Researcher: The target is an aspartate/glutamate racemase family protein from Hyphomicrobiales, possibly just one domain of it. The site is a mostly helical surface, and the binder is a 63-residue minibinder.

Target sequence: MTISPRVNAGGPRTILVINPNTNAGLTDRIRGQLSGRNAPDTAIEVTNPEEGPHSIETPADRAIASSQVVALVEARPDRDAYVLACFDDVGVDEARRLVAAPVLSMAQAAIEAAVETGERFTIVTTVDGQVPAIEALLTKYGAGELSSVRACRVGVADAASRTAEAEELLNRQIVKAIRSDGSRTIVLGSGAYSGRADELGARYGVSFVDGLAAAVDRVTGRR

Starting binder: MRKPLSPAAEAKFREGYAIFKALVPGLTYERFVAYFGDDDDPDSEAPLDVTPEEIELYSRVLA

This is the structural model for those sequences.
């Protein structure tokens, strides 16, 4: 199969957003967050695999999810851009070998946006198991010196559904990032927190980066 | 789980708590320590020199 980049052909720009786990509720939340970005010139499709891990927490989970991401890109090779809605580069490098169009993760978009501020930032994520992977992403994108990583120690499903305990754990880590780490920017380091940057920014009075929004805006060229 | 505070850190947290308790009705010491303490640092210190803006923010979050 020949995979070609789509260039301005007079139709809408097509973006495929992939949640790499099988949590359909999270996919629906991502779709809801992005619905206002659809326009006559912009078509955003949000999807997830039918099979694979419900949450991506281990190296084995990442391997399975990467193969599913690749399969989804192979099934839709003609999109103008691909966005991985996961704070991890699951399947990104493989997908970049399949298509000429941009492939961008919310992790890359968020880290690069935070680095651009020039200020200290903290990535806040869900489970402890994600911390080493996020530290590797910081190294990959050259962002280790002005950054820290904090886990809320809450499962992805509970964080996404905003249980009372999950909310308290998130608030606690945000406060520690501001007070203990001295951070002026907080990166929402999980798809479970997508869509919350404005709400949290208003509450805490510091900048919050939503990697999903940043990634989609970058690949669509929004101003 | 939070590591136990050192005696010096405990004293500083009791001082900070007294300030915040006066401003945040119903705030328990346990909740105050959980919010401001560093999970991995038994010598963590309470925020004693907070701005009026920070007090307003933290009061809303801690309430």
């Amino acid at each position: 199969m020949t995979i070609s980049p789509r260039v301005n052909a007079g139709g809408p720009r097509t973006i495929l957003v992939i949640n790499p786990n099988t949590n359909a509720g999270l996919t629906d939340r991502i779709r809801g967050q992005l619905s206002g970005r659809n326009a006559p010139d912009t078509a955003i499709e949000v999807t997830n695999p039918e099979e694979g891990p419900h949450s991506i927490e281990t190296p084995a989970d990442r391997a399975i999810a990467s193969s599913q991401v690749v399969a989804l890109v192979e099934a839709r090779p003609d999109r103008d851009a691909y966005v991985l809605a996961c704070f991890d580069d699951v399947g990104v490098d493989e997908a970049r070998r399949l298509v000429a169009a941009p492939v961008l993760s919310m992790a890359q978009a968020a880290i690069e946006a935070a680095v651009e501020t020039g200020e200290r930032f903290t990535i806040v994520t869900t489970v402890d198991g994600q911390v080493p992977a996020i530290e590797a992403l910081l190294t990959k994108y050259g962002a280790g010196e002005l950054s820290s990583v904090r886990a809320c120690r809450v499962g992805v499903a509970d964080a996404a559904s905003r249980t009372a305990e999950a909310e308290e754990l998130l608030n606690r880590q945000i406060v520690k990032a501001i007070r203990s780490d001295g951070s002026r920017t907080i990166v929402l380091g999980s798809g479970a927190y997508s869509g919350r940057a404005d709400e949290l920014g208003a509450r805490y009075g510091v900048s919050f980066v939503d990697g999903l929004a940043a990634a989609v805006d970058r690949v669509t060229g929004r101003r | 789980m939070r590591k136990p505070l050192s005696p010096a850190a405990e004293a500083k947290f009791r001082e900070g708590y007294a300030i915040f308790k006066a401003l945040v009705p119903g705030l328990t010491y346990e909740r105050f320590v959980a919010y401001f303490g560093d999970d991995d640092d038994p010598d963590s210190e309470a925020p004693l020199d907070v701005t009026p803006e920070e007090i307003e923010l933290y009061s809303r979050v801690l309430a």

Modeller: All structures and binding effects here are predictions, with no measurement behind them. The binder's second helix lays Y35 across target E168, N171, R172 and V175, and F36 against V175 and R179. Its third helix reaches V175, R179, R203 and Y204. Salt bridges join binder R31, D39 and E54 to target E168, K176 and R179, respectively.

Researcher: With that as the baseline, briefly: Y35M plus D38N, and binding?

Modeller: The pair is predicted to impair it. Methionine replaces the broad ring of binder Y35, and asparagine removes a loop charge that only grazes target K176. The mutant cannot be placed reliably, so its contacts offer no explanation.

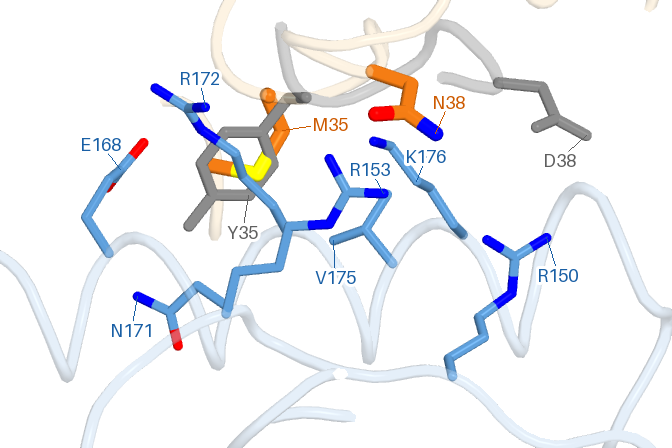
Y35M and D38N near target E168, N171, R172, V175 and K176, with old side chains gray, new ones orange and target residues blue. These views use one predicted model apiece and draw its polar contacts as dashes; some don't hold up in repeat predictions, and the text doesn't count them.

Researcher: If the binder carried Y35L alone, would binding get stronger?

Modeller: No, it is expected to weaken. Again the placement is uncertain, but this substitution isolates position 35. Leucine is hydrophobic yet shorter and without a hydroxyl, so it probably cannot span tyrosine's partly polar patch.

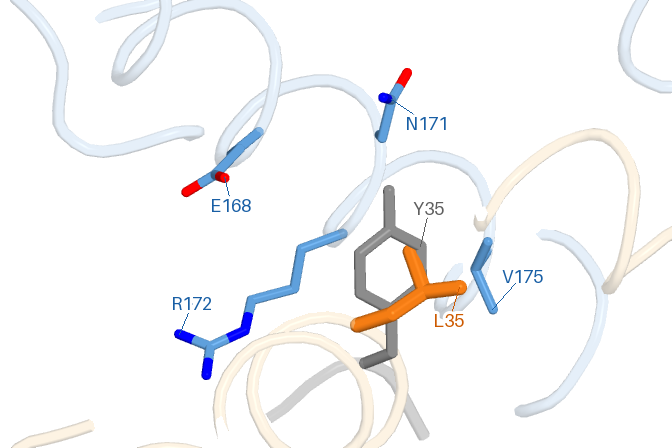
Y35L with target E168, N171, R172 and V175.

Researcher: Is binding worse or better with Y35Q and D39Q?

Modeller: Far worse, by prediction, with no dependable binding geometry. The binder gives up both the ring and the charge that pairs with target K176, and either loss could matter.

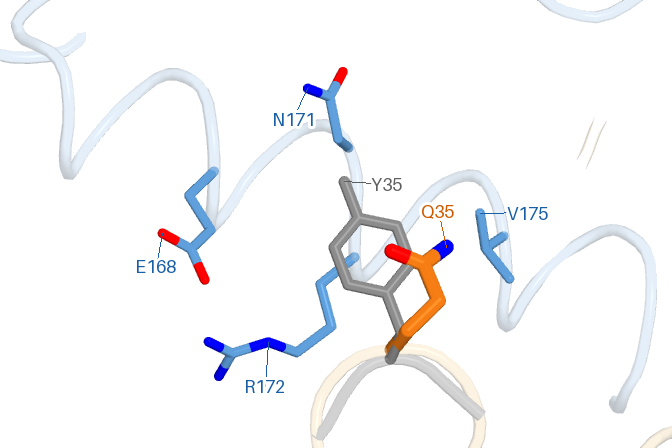
Y35Q, overlaid on the earlier complex, with target E168, N171, R172 and V175.

Researcher: Will P47Y let the binder engage the target more strongly?

Modeller: Yes, far more strongly in the model. The loop proline rests against target R179, whereas the tyrosine makes a backbone hydrogen bond to it. Binder R31 also settles against target E168. The gain may reflect how the loop sits more than the ring itself. This mutant becomes the baseline.

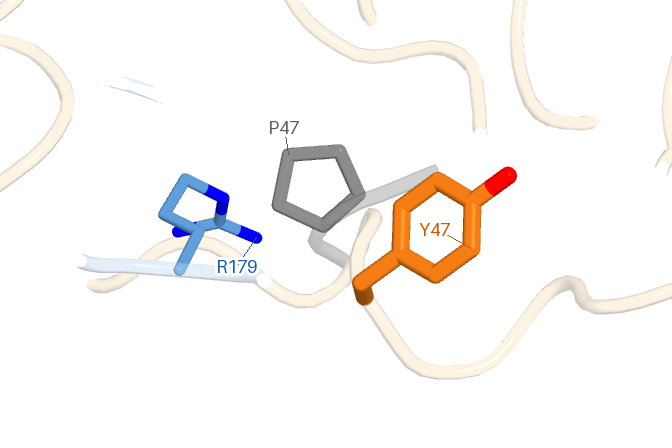
P47Y with target R179.

Researcher: What do A34D and V50F together do to binding?

Modeller: They improve it, as computed, and both are carried forward. Binder F50 lies against target R179, which valine only brushes, and an aromatic face suits arginine's flat side chain. In the second helix, D34 keeps alanine's contact with target R172 and backbone hydrogen bond to K176, while bringing negative charge to that basic patch. Their shares cannot be separated.

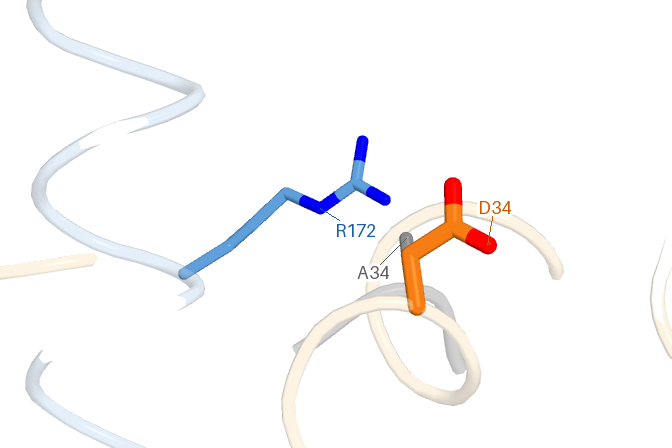
A34D with target R172.

Researcher: If the binder carried R31S and R60Q, would it bind more tightly?

Modeller: No, predicted binding weakens sharply. Binder R31 lies against target E168 and pairs with its charge, while the short, neutral serine scarcely reaches E168 or R172. Position 60, in the third helix, has no lasting contact either way, so the lost salt bridge is the likelier cause.

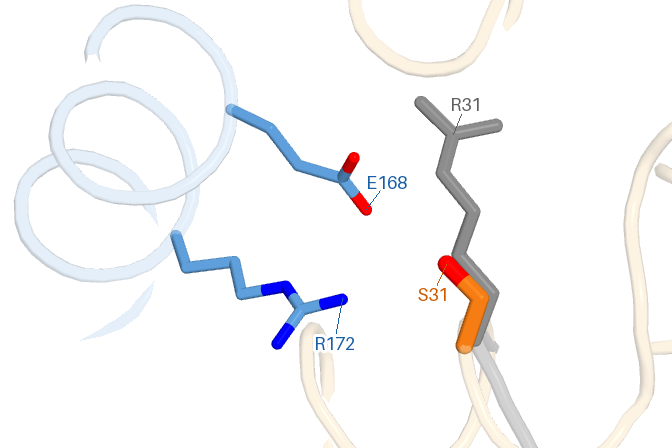
R31S with target E168 and R172.

Researcher: Is binding worse or better with A46S?

Modeller: Neither; it is predicted to be about the same. At this binder loop position, neither alanine nor serine holds a contact with the target, so the hydroxyl has no evident partner there. The baseline keeps alanine.

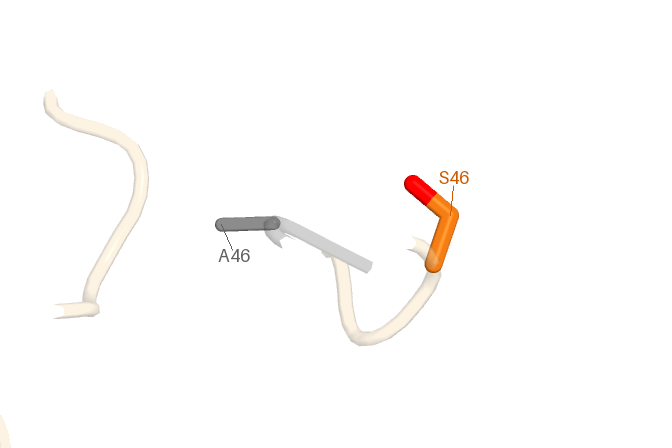
A46S, with the earlier binder overlaid on the new placement and no target residue close enough to draw.

Researcher: Will Y35I with D49E strengthen the engagement?

Modeller: No, it is expected to be much weaker. In the current baseline, binder Y35 also hydrogen-bonds to target E168. Isoleucine keeps R172 and V175 and gains a backbone hydrogen bond to K176, but loses E168 and N171. In the loop, E49 makes a backbone hydrogen bond to target R179, which D49 hardly touches. Those gains apparently cannot replace the ring.

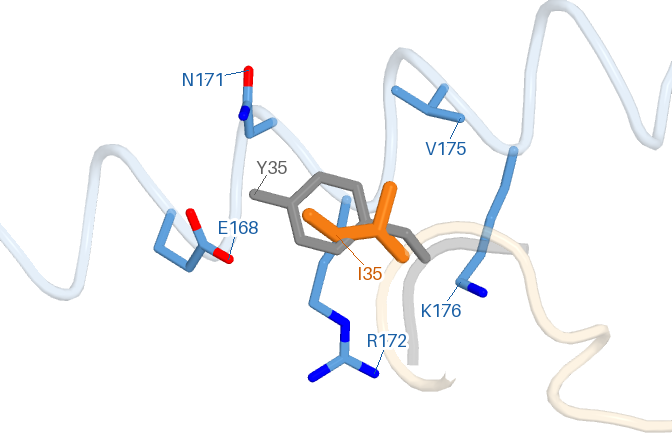
Y35I with target E168, N171, R172, V175 and K176.

Researcher: Briefly: A46I and binding?

Modeller: No real effect is predicted. Even this larger, hydrophobic side chain finds no steady hold on the target, so the baseline stands.

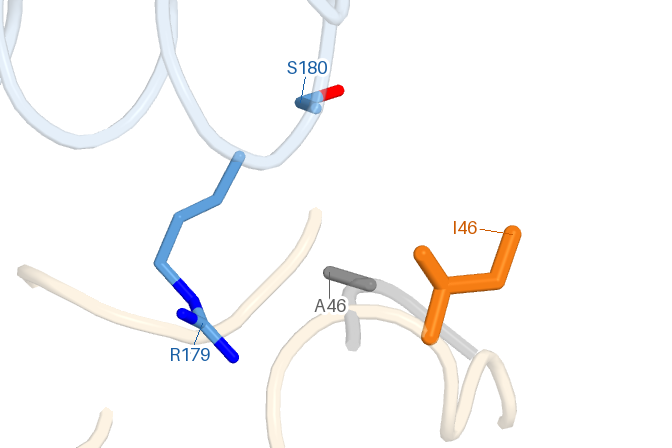
A46I with target R179 and S180.

Researcher: If the binder carried Y35V and Y58F, would binding get stronger?

Modeller: No, in the model it weakens greatly. Of tyrosine's partners, the small valine keeps only target V175, though it adds a backbone hydrogen bond to K176. In the third helix, F58 retains target V175 and R179 and adds I178. Binder Y47 also stops resting on target R179, and V61 leaves N171. Position 35 is the likelier cause, but Y58F is not tested alone.

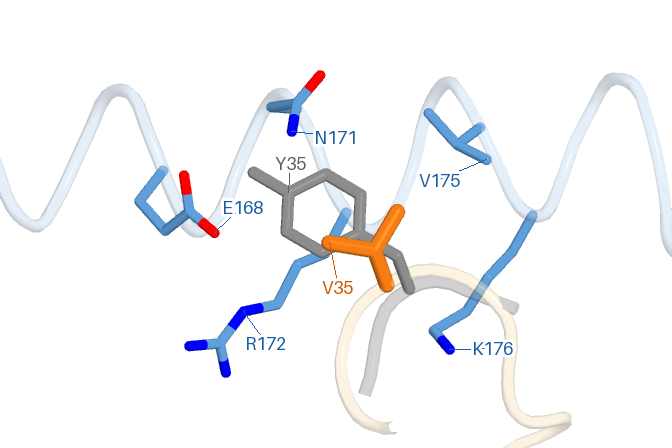
Y35V with target E168, N171, R172, V175 and K176.

Researcher: Is binding worse or better with L5R?

Modeller: Neither, according to the prediction. This loop near the binder's N-terminus makes no persistent target contact with leucine or arginine, which probably explains why the added charge matters little. The baseline keeps leucine.

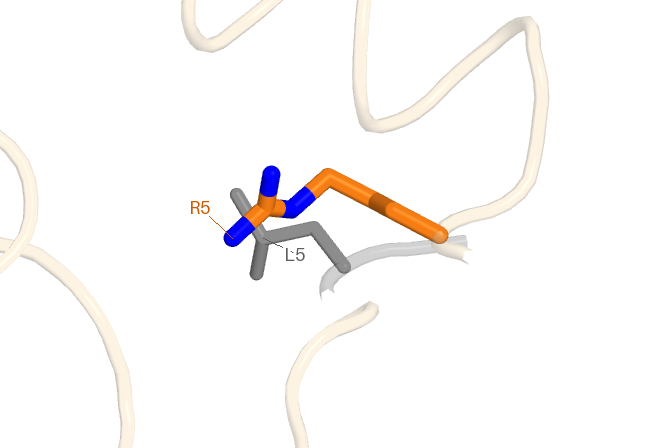
L5R, with no target residue close enough to draw.

Researcher: Will G16T with Y47P let the binder engage more strongly?

Modeller: Yes, modelled binding is stronger, and this becomes the baseline. The restored proline lies against target R179 and keeps the backbone hydrogen bond, so that bond does not need tyrosine. Binder D39 gains a salt bridge to target R150 and Y58 reaches Y204, while V61 loses N171. Position 16, in the first helix, has no steady target contact before or after. Threonine might stiffen that helix relative to glycine, but neither substitution can be credited alone.

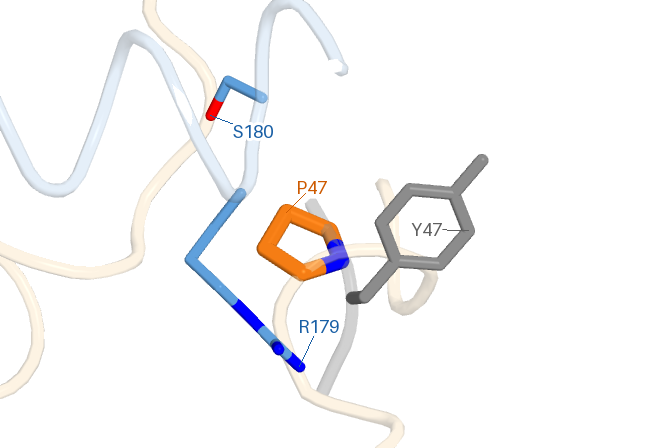
Y47P with target R179 and S180.

Researcher: What do Y35N and F36Y do to binding?

Modeller: They severely impair it, by prediction. Binder N35 keeps the hydrogen bond to target E168, but otherwise lies only against R172. Y36 keeps phenylalanine's contacts with target V175 and R179. Binder D34 loses the salt bridge it now makes with target R172 in the baseline, and Y58 leaves Y204. The hydrogen bond at position 35 seems insufficient without the ring's coverage.

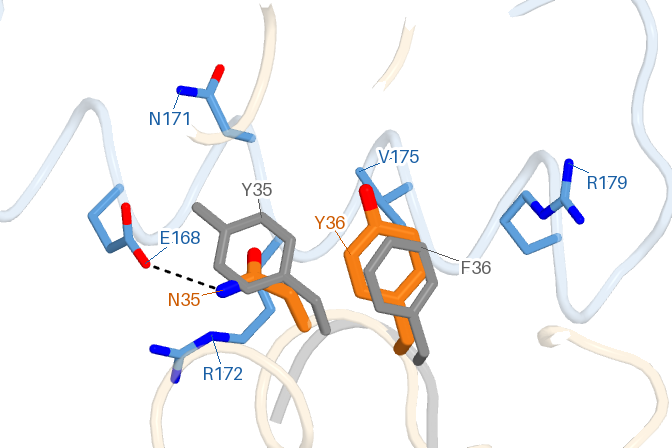
Y35N and F36Y with target E168, N171, R172, V175 and R179.

Researcher: If the binder carried D34A and Y35M, would binding get stronger?

Modeller: No, it is computed to weaken. Alanine keeps the contact with target R172 and the backbone hydrogen bond to K176, but cannot form the salt bridge. Methionine covers target N171, R172 and V175 but loses E168. Binder V61 regains target N171, which apparently does not offset two lost polar links.

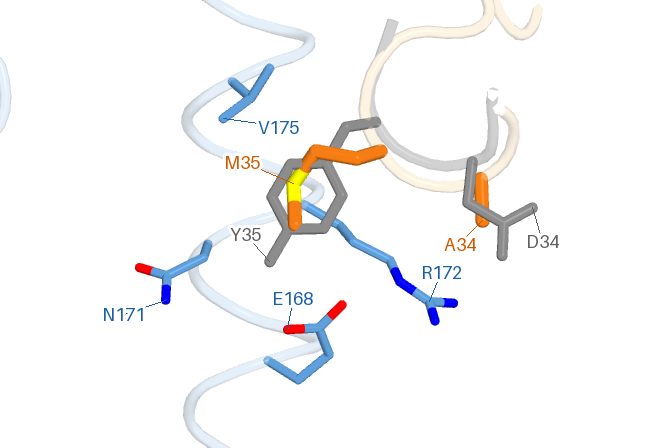
D34A and Y35M with target E168, N171, R172 and V175.

Researcher: Is binding worse or better with R31A and Y35I?

Modeller: Much worse, in the prediction. Binder A31 has no lasting target contact, and I35 touches only V175. Both the salt bridge and the hydrogen bond to target E168 disappear, probably leaving that end of the site unanchored.

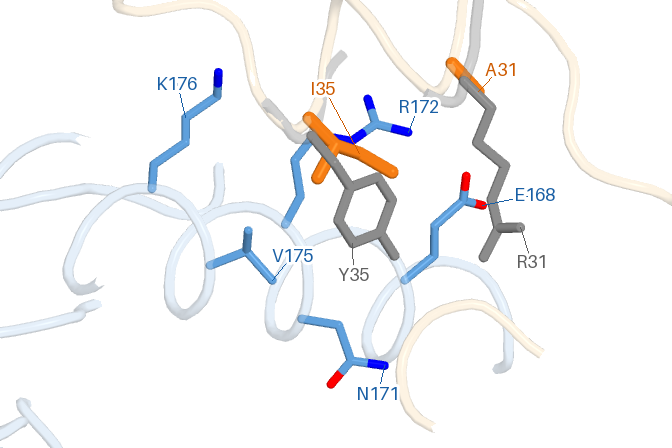
R31A and Y35I with target E168, N171, R172, V175 and K176.

Researcher: Will F36L with D38N give stronger engagement?

Modeller: No, far weaker engagement is expected. Binder F36 spans target V175 and R179, while the smaller leucine reaches only R179. Position 38 just skims target S180 either way. Uncovering the hydrophobic V175 is a plausible cause, though losing a negative charge near this basic surface may contribute.

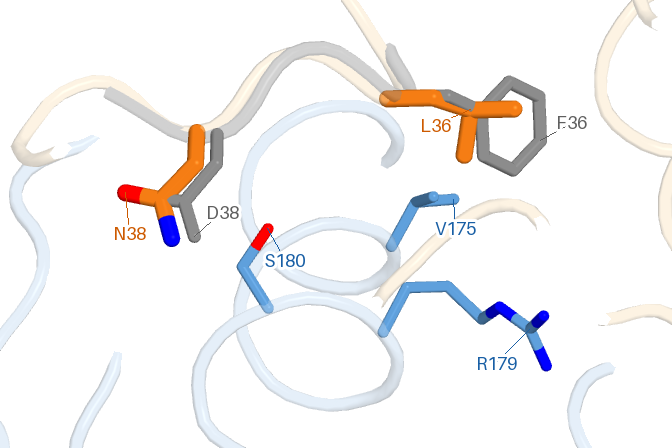
F36L and D38N with target V175, R179 and S180.

Researcher: Briefly: F36K with D38S, and binding?

Modeller: The pair is predicted to impair it greatly. The mutant has no reliable placement, so any reason is inference. Lysine would put positive charge where the ring meets target V175 and R179, while serine removes a nearby negative charge.

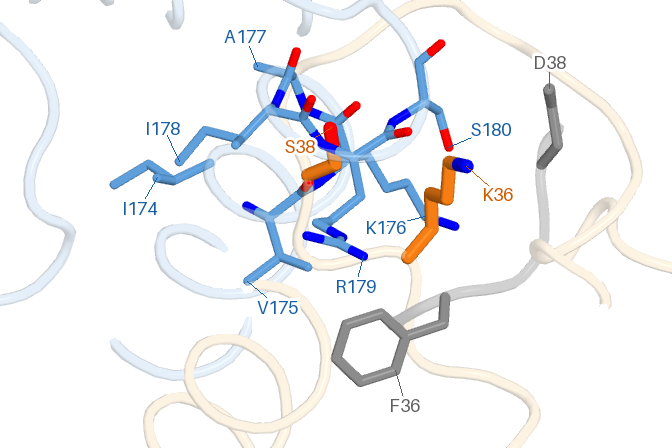
F36K and D38S, overlaid on the earlier complex, with target V175, K176, R179 and S180.

Researcher: Which design comes out best overall?

Modeller: The one carrying G16T, A34D and V50F, with position 47 back at proline. Its predicted binding is far better than the start's, and its interface is modelled with confidence.

Final binder: MRKPLSPAAEAKFRETYAIFKALVPGLTYERFVDYFGDDDDPDSEAPLDFTPEEIELYSRVLA

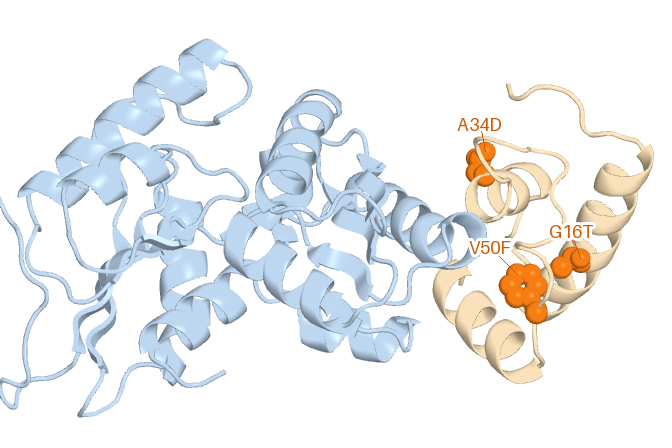
The whole final complex, with the target pale blue, the binder pale orange and side chains that differ from the start as orange spheres.

Researcher: So what does this target want from a binder?

Modeller: The predictions favor two aromatic rings over target V175: binder Y35, which also reaches E168, N171 and R172, and F36, which extends to R179. Around them they favor complementary charges, with binder R31 facing target E168, D34 facing R172, D39 facing R150 and K176, and E54 facing R179.

Target R179 also takes contacts from binder P47, F50 and Y58, and backbone hydrogen bonds involving positions 47 and 49. Hydrophobic L57, Y58 and V61 cover target Y204, although L57, V61 and E54 are never varied. Positions 5 and 46 tolerate the substitutions tried but gain nothing.

The predictions argue most firmly against replacing Y35 with aliphatic or small polar side chains. They also disfavor leucine or lysine at 36 and short, neutral residues at 31, though that evidence comes only from double mutants.